Target, a ketosteroid isomerase-like protein from Bacillales: MTNFETLSQYIDATNSHLFTNVQSFIHDNAVFLFQEKCYKGIQEIRDYFDNTWSLIKDEDYRIDNIQWLSILDESALCIYNYHWSGFYKGEKVSGSGKATNAFLKTDGCWKIIHEHLTPLN

Starting nanobody, numbered sequentially along its chain: QVQLVESGGGLVQPGGRLRLSCAASGFTGTILLMQWYRQSPGTERELVAAIVIGKDLTDYGDSVKGRFTISRDNAKTTVYLEMNSLKPEDTATYYCSAYVNLVTYWGRGTQVTVSS

Computed backbone of the complex, before any changes:
């Protein structure tokens, strides 16, 4: 599976709102940095996703303008725009921003080692 | 630096009242939602009150409806929790949170103790 396919499937998995579908794409030692908030390792990242999905119902997360800054045999780096929408107690909410993903190939599988989100609004 | 700073906690007798404040600073995006949670030792954090910023839609936990009121200042940088008819079971650490574009931020908390 390519790094392109891995990114696409990761995004699709997040829209299932089940971390069991997402965790296979995440490196055990991954660090997610959302602005200044840091989530280290699979448990903190799971807690982040579970909390977000419990707060915002029916979240839809989409990406566009993907730019691969580096693609090597066992590592890759991309940036993209993200757009999300969902509901809080029936009220529609949404946002957008920029994201960076770094990937490592571990045991023949591409896994996310880093994600950085910068909100635009 | 993003900060949420709670204040206004303290010791109060049953039937008393308190006003908690949460001042938000350092945010670069629009705050979509601000909430008050509370936690007693040995329990899970529970929602006390929430306000959707910009629409002023409010929500309350069942145990505090009619006794607590959430509000905000006009600048939308401070939220308040007006706590009336306080009971011993309201004793907890009260935490402010802010949801900003996929990120939830938490304050350090303020202690409320309702003595019997």
């Amino acid at each position: 599976m390519t790094n392109f396919e891995t990114l696409s499937q990761y995004i699709d998995a997040t829209n299932s709102h089940l971390f069991t579908n997402v965790q296979s794409f995440i490196h055990d030692n991954a660090v997610f940095l959302f602005q200044e908030k840091c989530y280290k390792g699979i448990q903190e990242i799971r807690d982040y996703f579970d909390n977000t999905w419990s707060l915002i119902k029916d979240e839809d997360y989409r990406i566009d303008n993907i730019q691969w800054l580096s693609i090597l045999d066992e590592s890759a780096l991309c940036i993209y725009n993200y757009h999300w929408s969902g509901f809080y107690k029936g009220e529609k909410v949404s946002g957008s921003g920029k994201a960076t993903n770094a990937f490592l190939k571990t045991d023949g599988c591409w896994k996310i080692i880093h994600e950085h989100l910068t909100p635009l609004n | 630096q993003v900060q949420l700073v709670e204040s206004g906690g303290g010791l109060v007798q049953p039937g008393g009242r308190l006003r908690l404040s949460c001042a938000a600073s350092g945010f670069t995006g629009t705050i979509l939602l601000m909430q008050w949670y509370r936690q007693s030792p040995g329990t899970e954090r529970e929602l006390v009150a929430a306000i959707v910023i910009g629409k002023d839609l409010t929500d309350y936990g069942d145990s505090v409806k009619g006794r607590f009121t959430i509000s905000r200042d006009n600048a939308k940088t401070t939220v308040y929790l007006e706590m009336n008819s306080l009971k011993p079971e309201d004793t907890a650490t009260y935490y402010c949170s802010a949801y900003v574009n996929l990120v939830t931020y938490w304050g350090r908390g303020t202690q409320v103790t309702v003595s019997s």

Nothing here is measured in a lab: structures and outcomes alike are computed predictions.

## L32V/A50P

What happens with L32V/A50P, in the binder's CDR1 and CDR2?

Result: The variant underperforms the starting design in silico. Binder Leu32 originally rests on target Trp84, while Ala50 only grazes target Tyr88. The variant cannot be placed reliably, so contacts do not show which mutation is responsible.

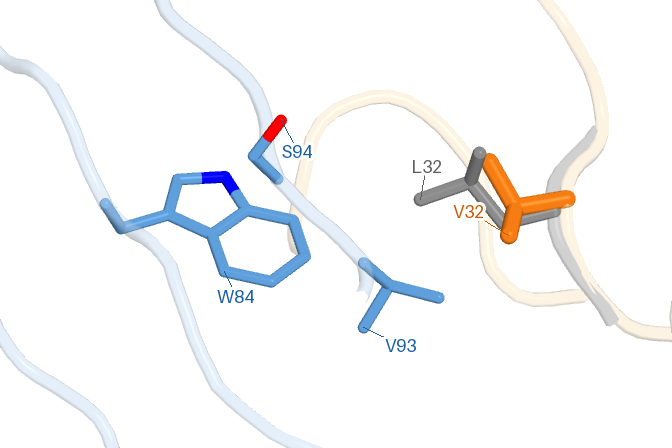
L32V on the earlier design's pose, with the old side chain gray, the new one orange and target Trp84, Val93 and Ser94 blue. Here and below, any dashes link polar atoms that lie close in one sampled model; the text counts only contacts that most of the models share.

## L33K/Y99L

How does L33K/Y99L, spanning CDR1 and CDR3, fare?

Result: By the model, it is less likely to bind than the start. Binder Leu33 lies against target Leu55 and Tyr88, and Tyr99 against target Leu55, Ile56 and Trp84. No dependable structure emerges, but adding a charge and removing a ring may suit this hydrophobic patch poorly.

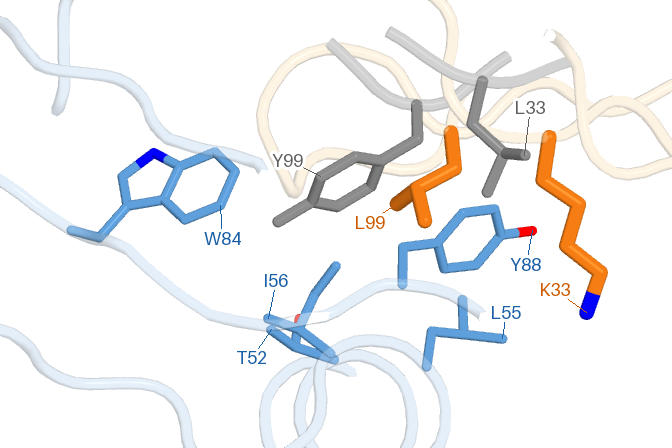
L33K/Y99L with target Leu55, Ile56, Trp84 and Tyr88.

## V52K

What does V52K do in CDR2?

Result: It is computed to be unfavorable. Binder Val52 sits against target Tyr88. The lysine's placement is uncertain, though a long, charged chain is plausibly a poor substitute for a compact nonpolar one.

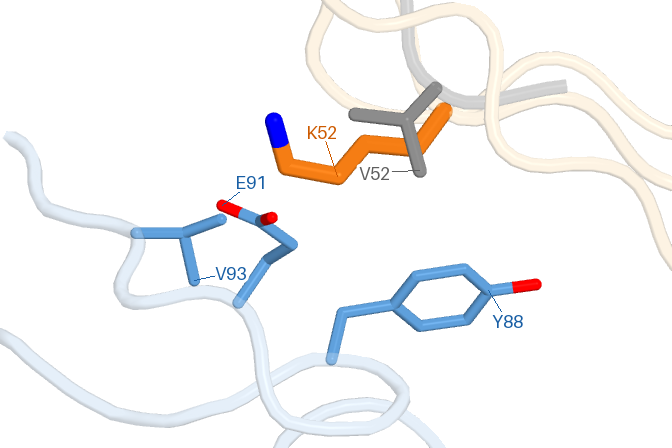
V52K with target Tyr88, Glu91 and Val93.

## L102E

How does L102E in CDR3 compare with the start?

Result: It underperforms in silico. Binder Leu102 nestles among target Tyr61, Tyr82 and Trp84, its backbone hydrogen-bonded to target Tyr48. The variant has no trustworthy pose, but burying a carboxylate among these rings would probably be costly.

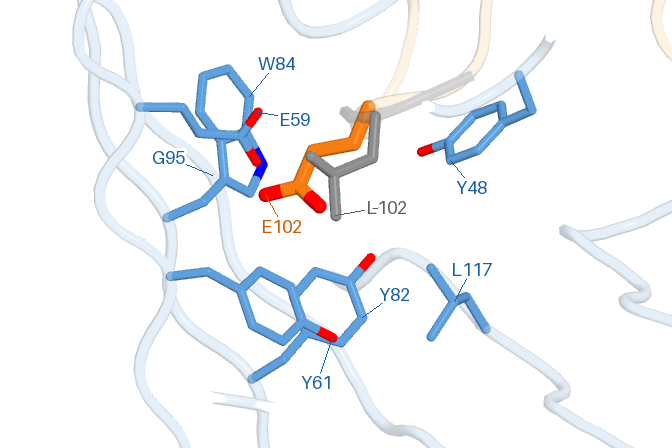
L102E on the earlier design's pose, with target Tyr48, Tyr61, Tyr82 and Trp84.

## L33K

What about L33K alone?

Result: Binding is again less likely by the model, so the start remains the best design so far. Even with binder Tyr99 intact, the pose is unresolved. This suggests that target Leu55 and Tyr88 prefer leucine to a charged neighbor.

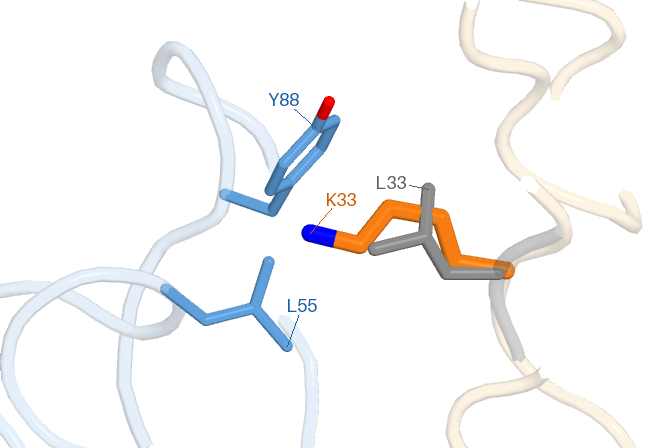
L33K on the earlier design's pose, with target Leu55 and Tyr88.

## L32I/L102I

What comes of L32I/L102I, which moves a side-chain branch in both CDR1 and CDR3?

Result: The variant outperforms the start in silico and becomes the best design so far. Binder Ile32 keeps target Trp84 and adds Val93. Binder Ile102 trades target Tyr61 and Trp84 for Phe34, Leu117 and Pro119, retaining Tyr82 and the backbone bond to Tyr48. Binder Tyr105 loses its hydrogen bond to target Gln35. A closer hydrophobic fit may explain the gain, but neither mutation can be credited alone.

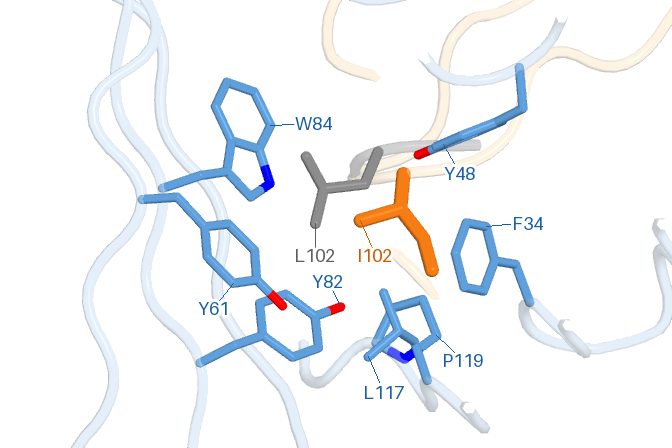
L102I with target Phe34, Tyr48, Tyr82, Leu117 and Pro119.

## L57Y

With both isoleucines in place, what does L57Y do in CDR2?

Result: It is computed to be favorable and is carried forward. Like the leucine, binder Tyr57 touches target Tyr88, Lys89 and Glu91, but it also hydrogen-bonds to the Lys89 backbone. Adding a polar link while preserving the packing probably accounts for the improvement.

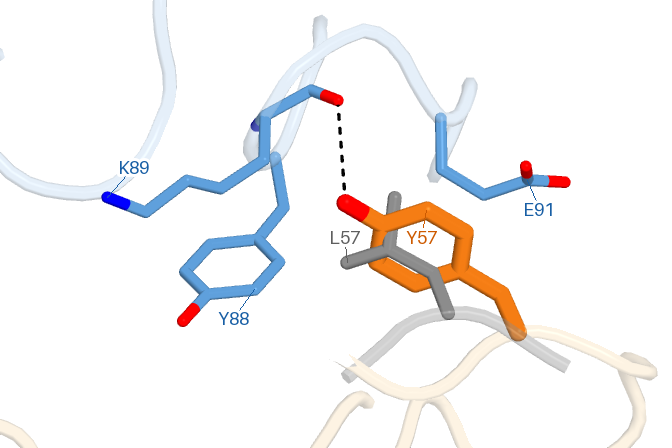
L57Y with target Tyr88, Lys89 and Glu91.

## A50I/N101S

How does the design respond to A50I/N101S, in CDR2 and CDR3?

Result: It becomes far less likely to bind, by the model. In the best design so far, binder Ala50 meets target Tyr88, while Asn101 touches target Pro119 and hydrogen-bonds to Tyr82, Trp84 and the Ser96 backbone. Crowding at position 50 or lost bonds at 101 could be responsible, but there is no reliable pose to check.

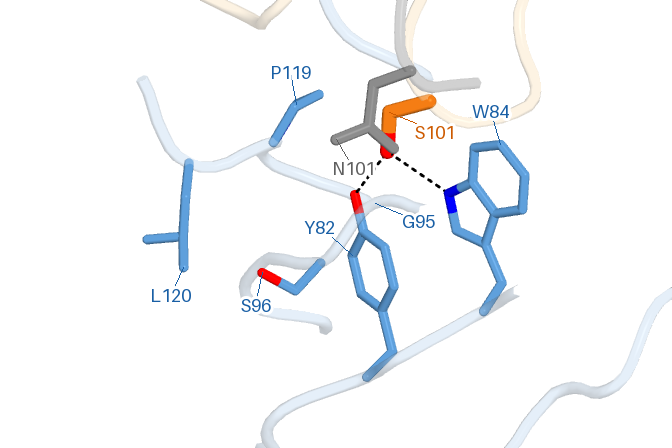
N101S with target Tyr82, Trp84, Ser96 and Pro119.

## Y99I

What is the effect of Y99I in CDR3?

Result: The variant underperforms in silico. Binder Ile99 still reaches target Leu55 and Ile56 but not Trp84, and binder Ile102 loses target Tyr82. Hydrophobic character alone seems insufficient without tyrosine's reach.

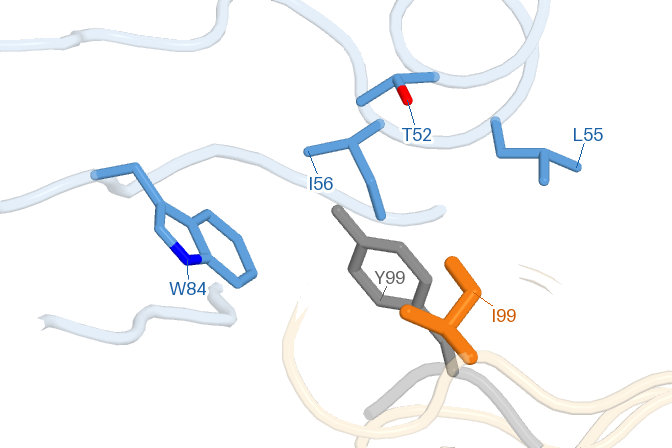
Y99I with target Thr52, Leu55, Ile56 and Trp84.

## Y105D

What if Y105D puts an acid in CDR3?

Result: The change is computed to be unfavorable. Binder Tyr105 lies along target Glu36 and Lys37 and hydrogen-bonds to Glu36. Asp105 exchanges all this for a salt bridge to Lys37, which apparently does not compensate, perhaps because Glu36 is also negative.

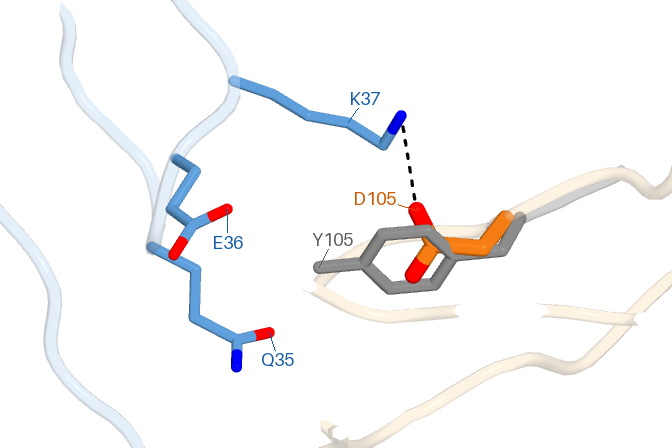
Y105D with target Gln35, Glu36 and Lys37.

## N101M

How does N101M, a nonpolar substitution in CDR3, turn out?

Result: It underperforms by a wide margin in silico. Binder Met101 contacts target Phe34, Tyr61, Tyr82 and Trp84 but makes none of asparagine's hydrogen bonds. Binder Ile102 loses target Phe34, Tyr82 and its backbone bond to Tyr48. These losses appear to outweigh the new contacts, which include binder Val100 with target Phe34 and Pro119, and framework Val2 with target Glu36.

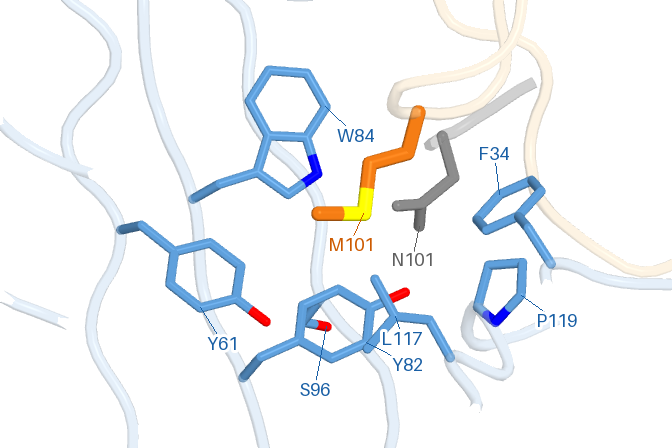
N101M with target Phe34, Tyr61, Tyr82 and Trp84.

## D59T/N101Y

What does D59T/N101Y, in CDR2 and CDR3, change?

Result: By the model, the variant is far more likely to bind, making it the best design so far. Binder Thr59 gives up aspartate's salt bridge to target Lys89 and rests against Tyr88 and Lys89. Binder Tyr101 replaces asparagine's hydrogen bonds with one to target Glu59, and fits among Phe34, Thr52, Glu59, Tyr61, Tyr82 and Trp84.

Elsewhere, binder Val52 gains target Val93, Val100 gains target Phe34, and Tyr99 leaves target Trp84 and hydrogen-bonds to target Thr52. Binder Tyr57 loses target Tyr88, and Ile102 its backbone bond to target Tyr48. Filling the aromatic pocket while keeping a polar anchor is a plausible explanation, although neither mutation is tested alone.

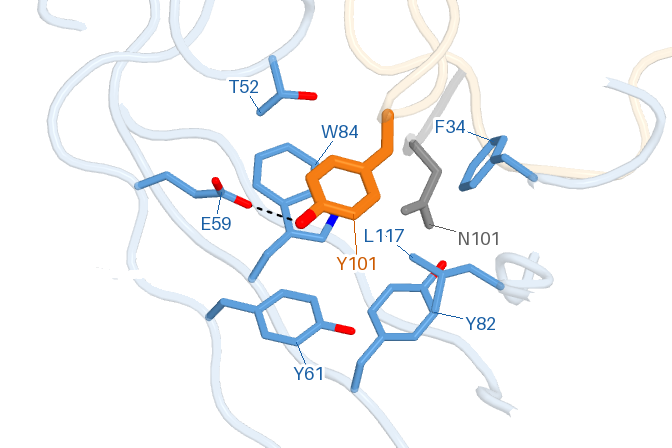
N101Y with target Phe34, Glu59, Tyr61, Tyr82 and Trp84.

## Y57R

What happens when Y57R adds a positive charge to CDR2?

Result: The variant performs about the same in silico, and Tyr57 stays. Binder Arg57 still touches target Glu91 and forms a salt bridge with it, but lacks the bond to the Lys89 backbone. Binder Val52 also reaches target Glu91. One polar link seems to stand in for the other.

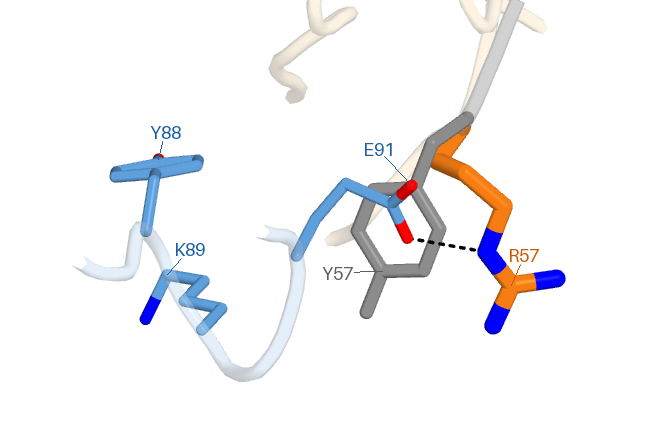
Y57R with target Tyr88, Lys89 and Glu91.

## Y99A/I102L

How does the CDR3 pair Y99A/I102L fare?

Result: It is computed to be strongly unfavorable. Binder Ala99 only brushes target Leu55, losing Ile56 and the hydrogen bond to Thr52. Binder Leu102 keeps target Phe34, Tyr48 and the backbone bond to Thr52, adds packing against Thr52 and Leu117, and drops the bond to Asn51. Binder Val100 and Val103 gain target Pro119 and Tyr39 respectively, while Val52 loses target Val93. The missing ring is the likelier cause, given Y99I, but its share is not isolated.

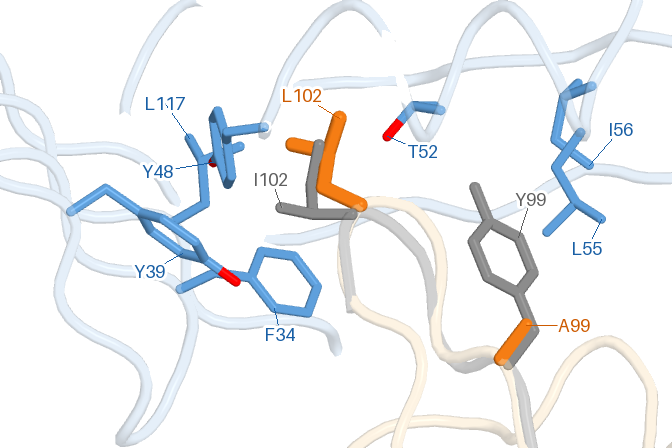
Y99A/I102L with target Phe34, Tyr48, Thr52, Leu55 and Ile56.

## Y57H/Y101M

What follows from Y57H/Y101M, in CDR2 and CDR3?

Result: Binding is much less likely by the model. The replaced tyrosines hydrogen-bond to the target's Lys89 backbone and Glu59. No credible pose shows what the new residues do, though the outcome echoes methionine's earlier showing at position 101.

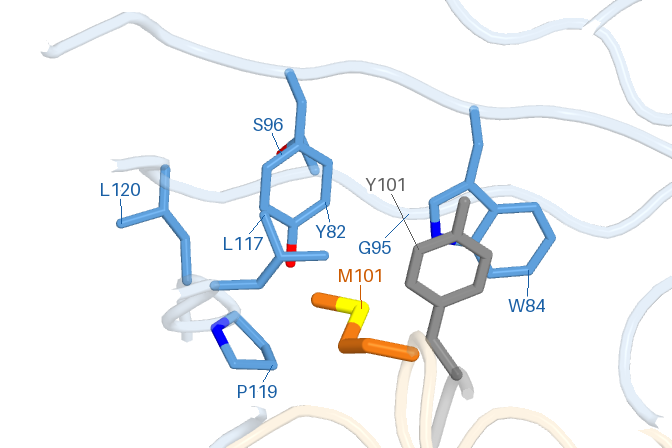
Y101M with target Tyr82, Trp84, Leu117 and Pro119.

## L33F/Y105F

What about L33F/Y105F, placing phenylalanine in CDR1 and CDR3?

Result: The variant underperforms heavily in silico. Binder Phe33 touches target Tyr88, as leucine does. Binder Phe105 lies against target Gln35 and Glu36, losing Lys37 and the hydrogen bond to Glu36. Binder Tyr99 and Ile102 lose their bonds to target Thr52, and Val100 loses target Phe34. In return, binder Thr30 bonds to the target's Leu120 backbone and Val52 meets target Glu91. CDR3 appears to loosen, and either mutation could be the cause.

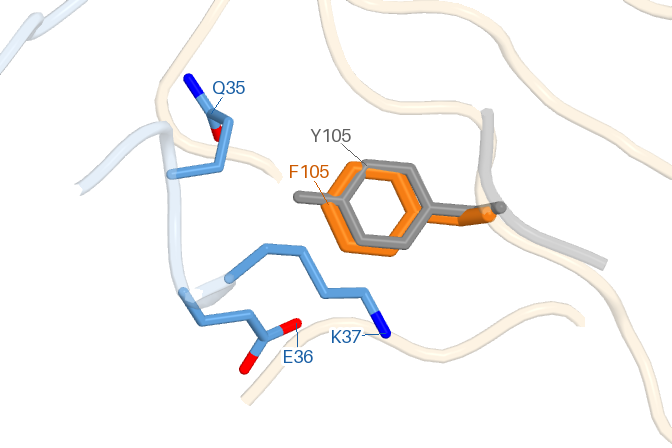
Y105F with target Gln35, Glu36 and Lys37.

## The overall best design

The design carrying L32I/L57Y/D59T/N101Y/L102I far outperforms the start in silico and has a confidently predicted interface.

Its sequence: QVQLVESGGGLVQPGGRLRLSCAASGFTGTIILMQWYRQSPGTERELVAAIVIGKDYTTYGDSVKGRFTISRDNAKTTVYLEMNSLKPEDTATYYCSAYVYIVTYWGRGTQVTVSS

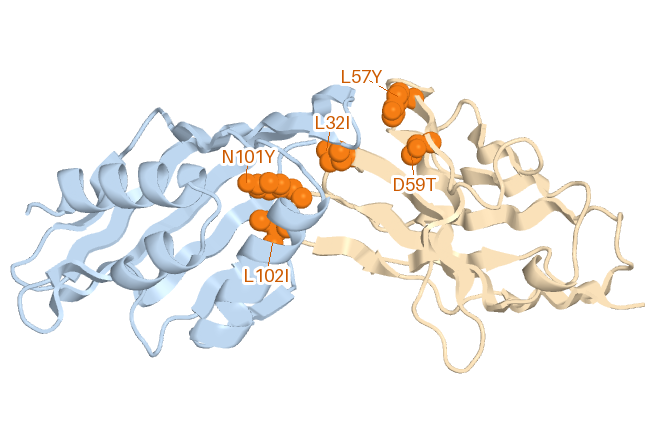
The final complex, with the target pale blue, the binder pale orange and side chains that differ from the start as orange spheres.

## What does this target want from a binder?

The predictions favor a CDR3 that combines hydrophobic packing with hydrogen bonds. Binder Tyr101 fills the pocket lined by target Phe34, Tyr61, Tyr82 and Trp84 and bonds to Glu59, with nonpolar binder Ile102 alongside. Tyrosine is also preferred at binder position 99, against target Thr52, Leu55 and Ile56, and at 105, against target Glu36 and Lys37.

Around target Trp84, Tyr88 and Val93, they favor aliphatic residues: binder Ile32, Leu33, Ala50 and Val52. Position 57 suits a long side chain that makes a polar link, either tyrosine or arginine, and position 59 can take threonine without a salt bridge. The gains at 32 and 102, and at 59 and 101, are known only as pairs.

The predictions disfavor lysine at binder positions 33 and 52, acids at 102 and 105, smaller residues at 99, and methionine at 101. Proline or isoleucine at 50 and phenylalanine at 33 or 105 are also suspect, though seen only in double mutations.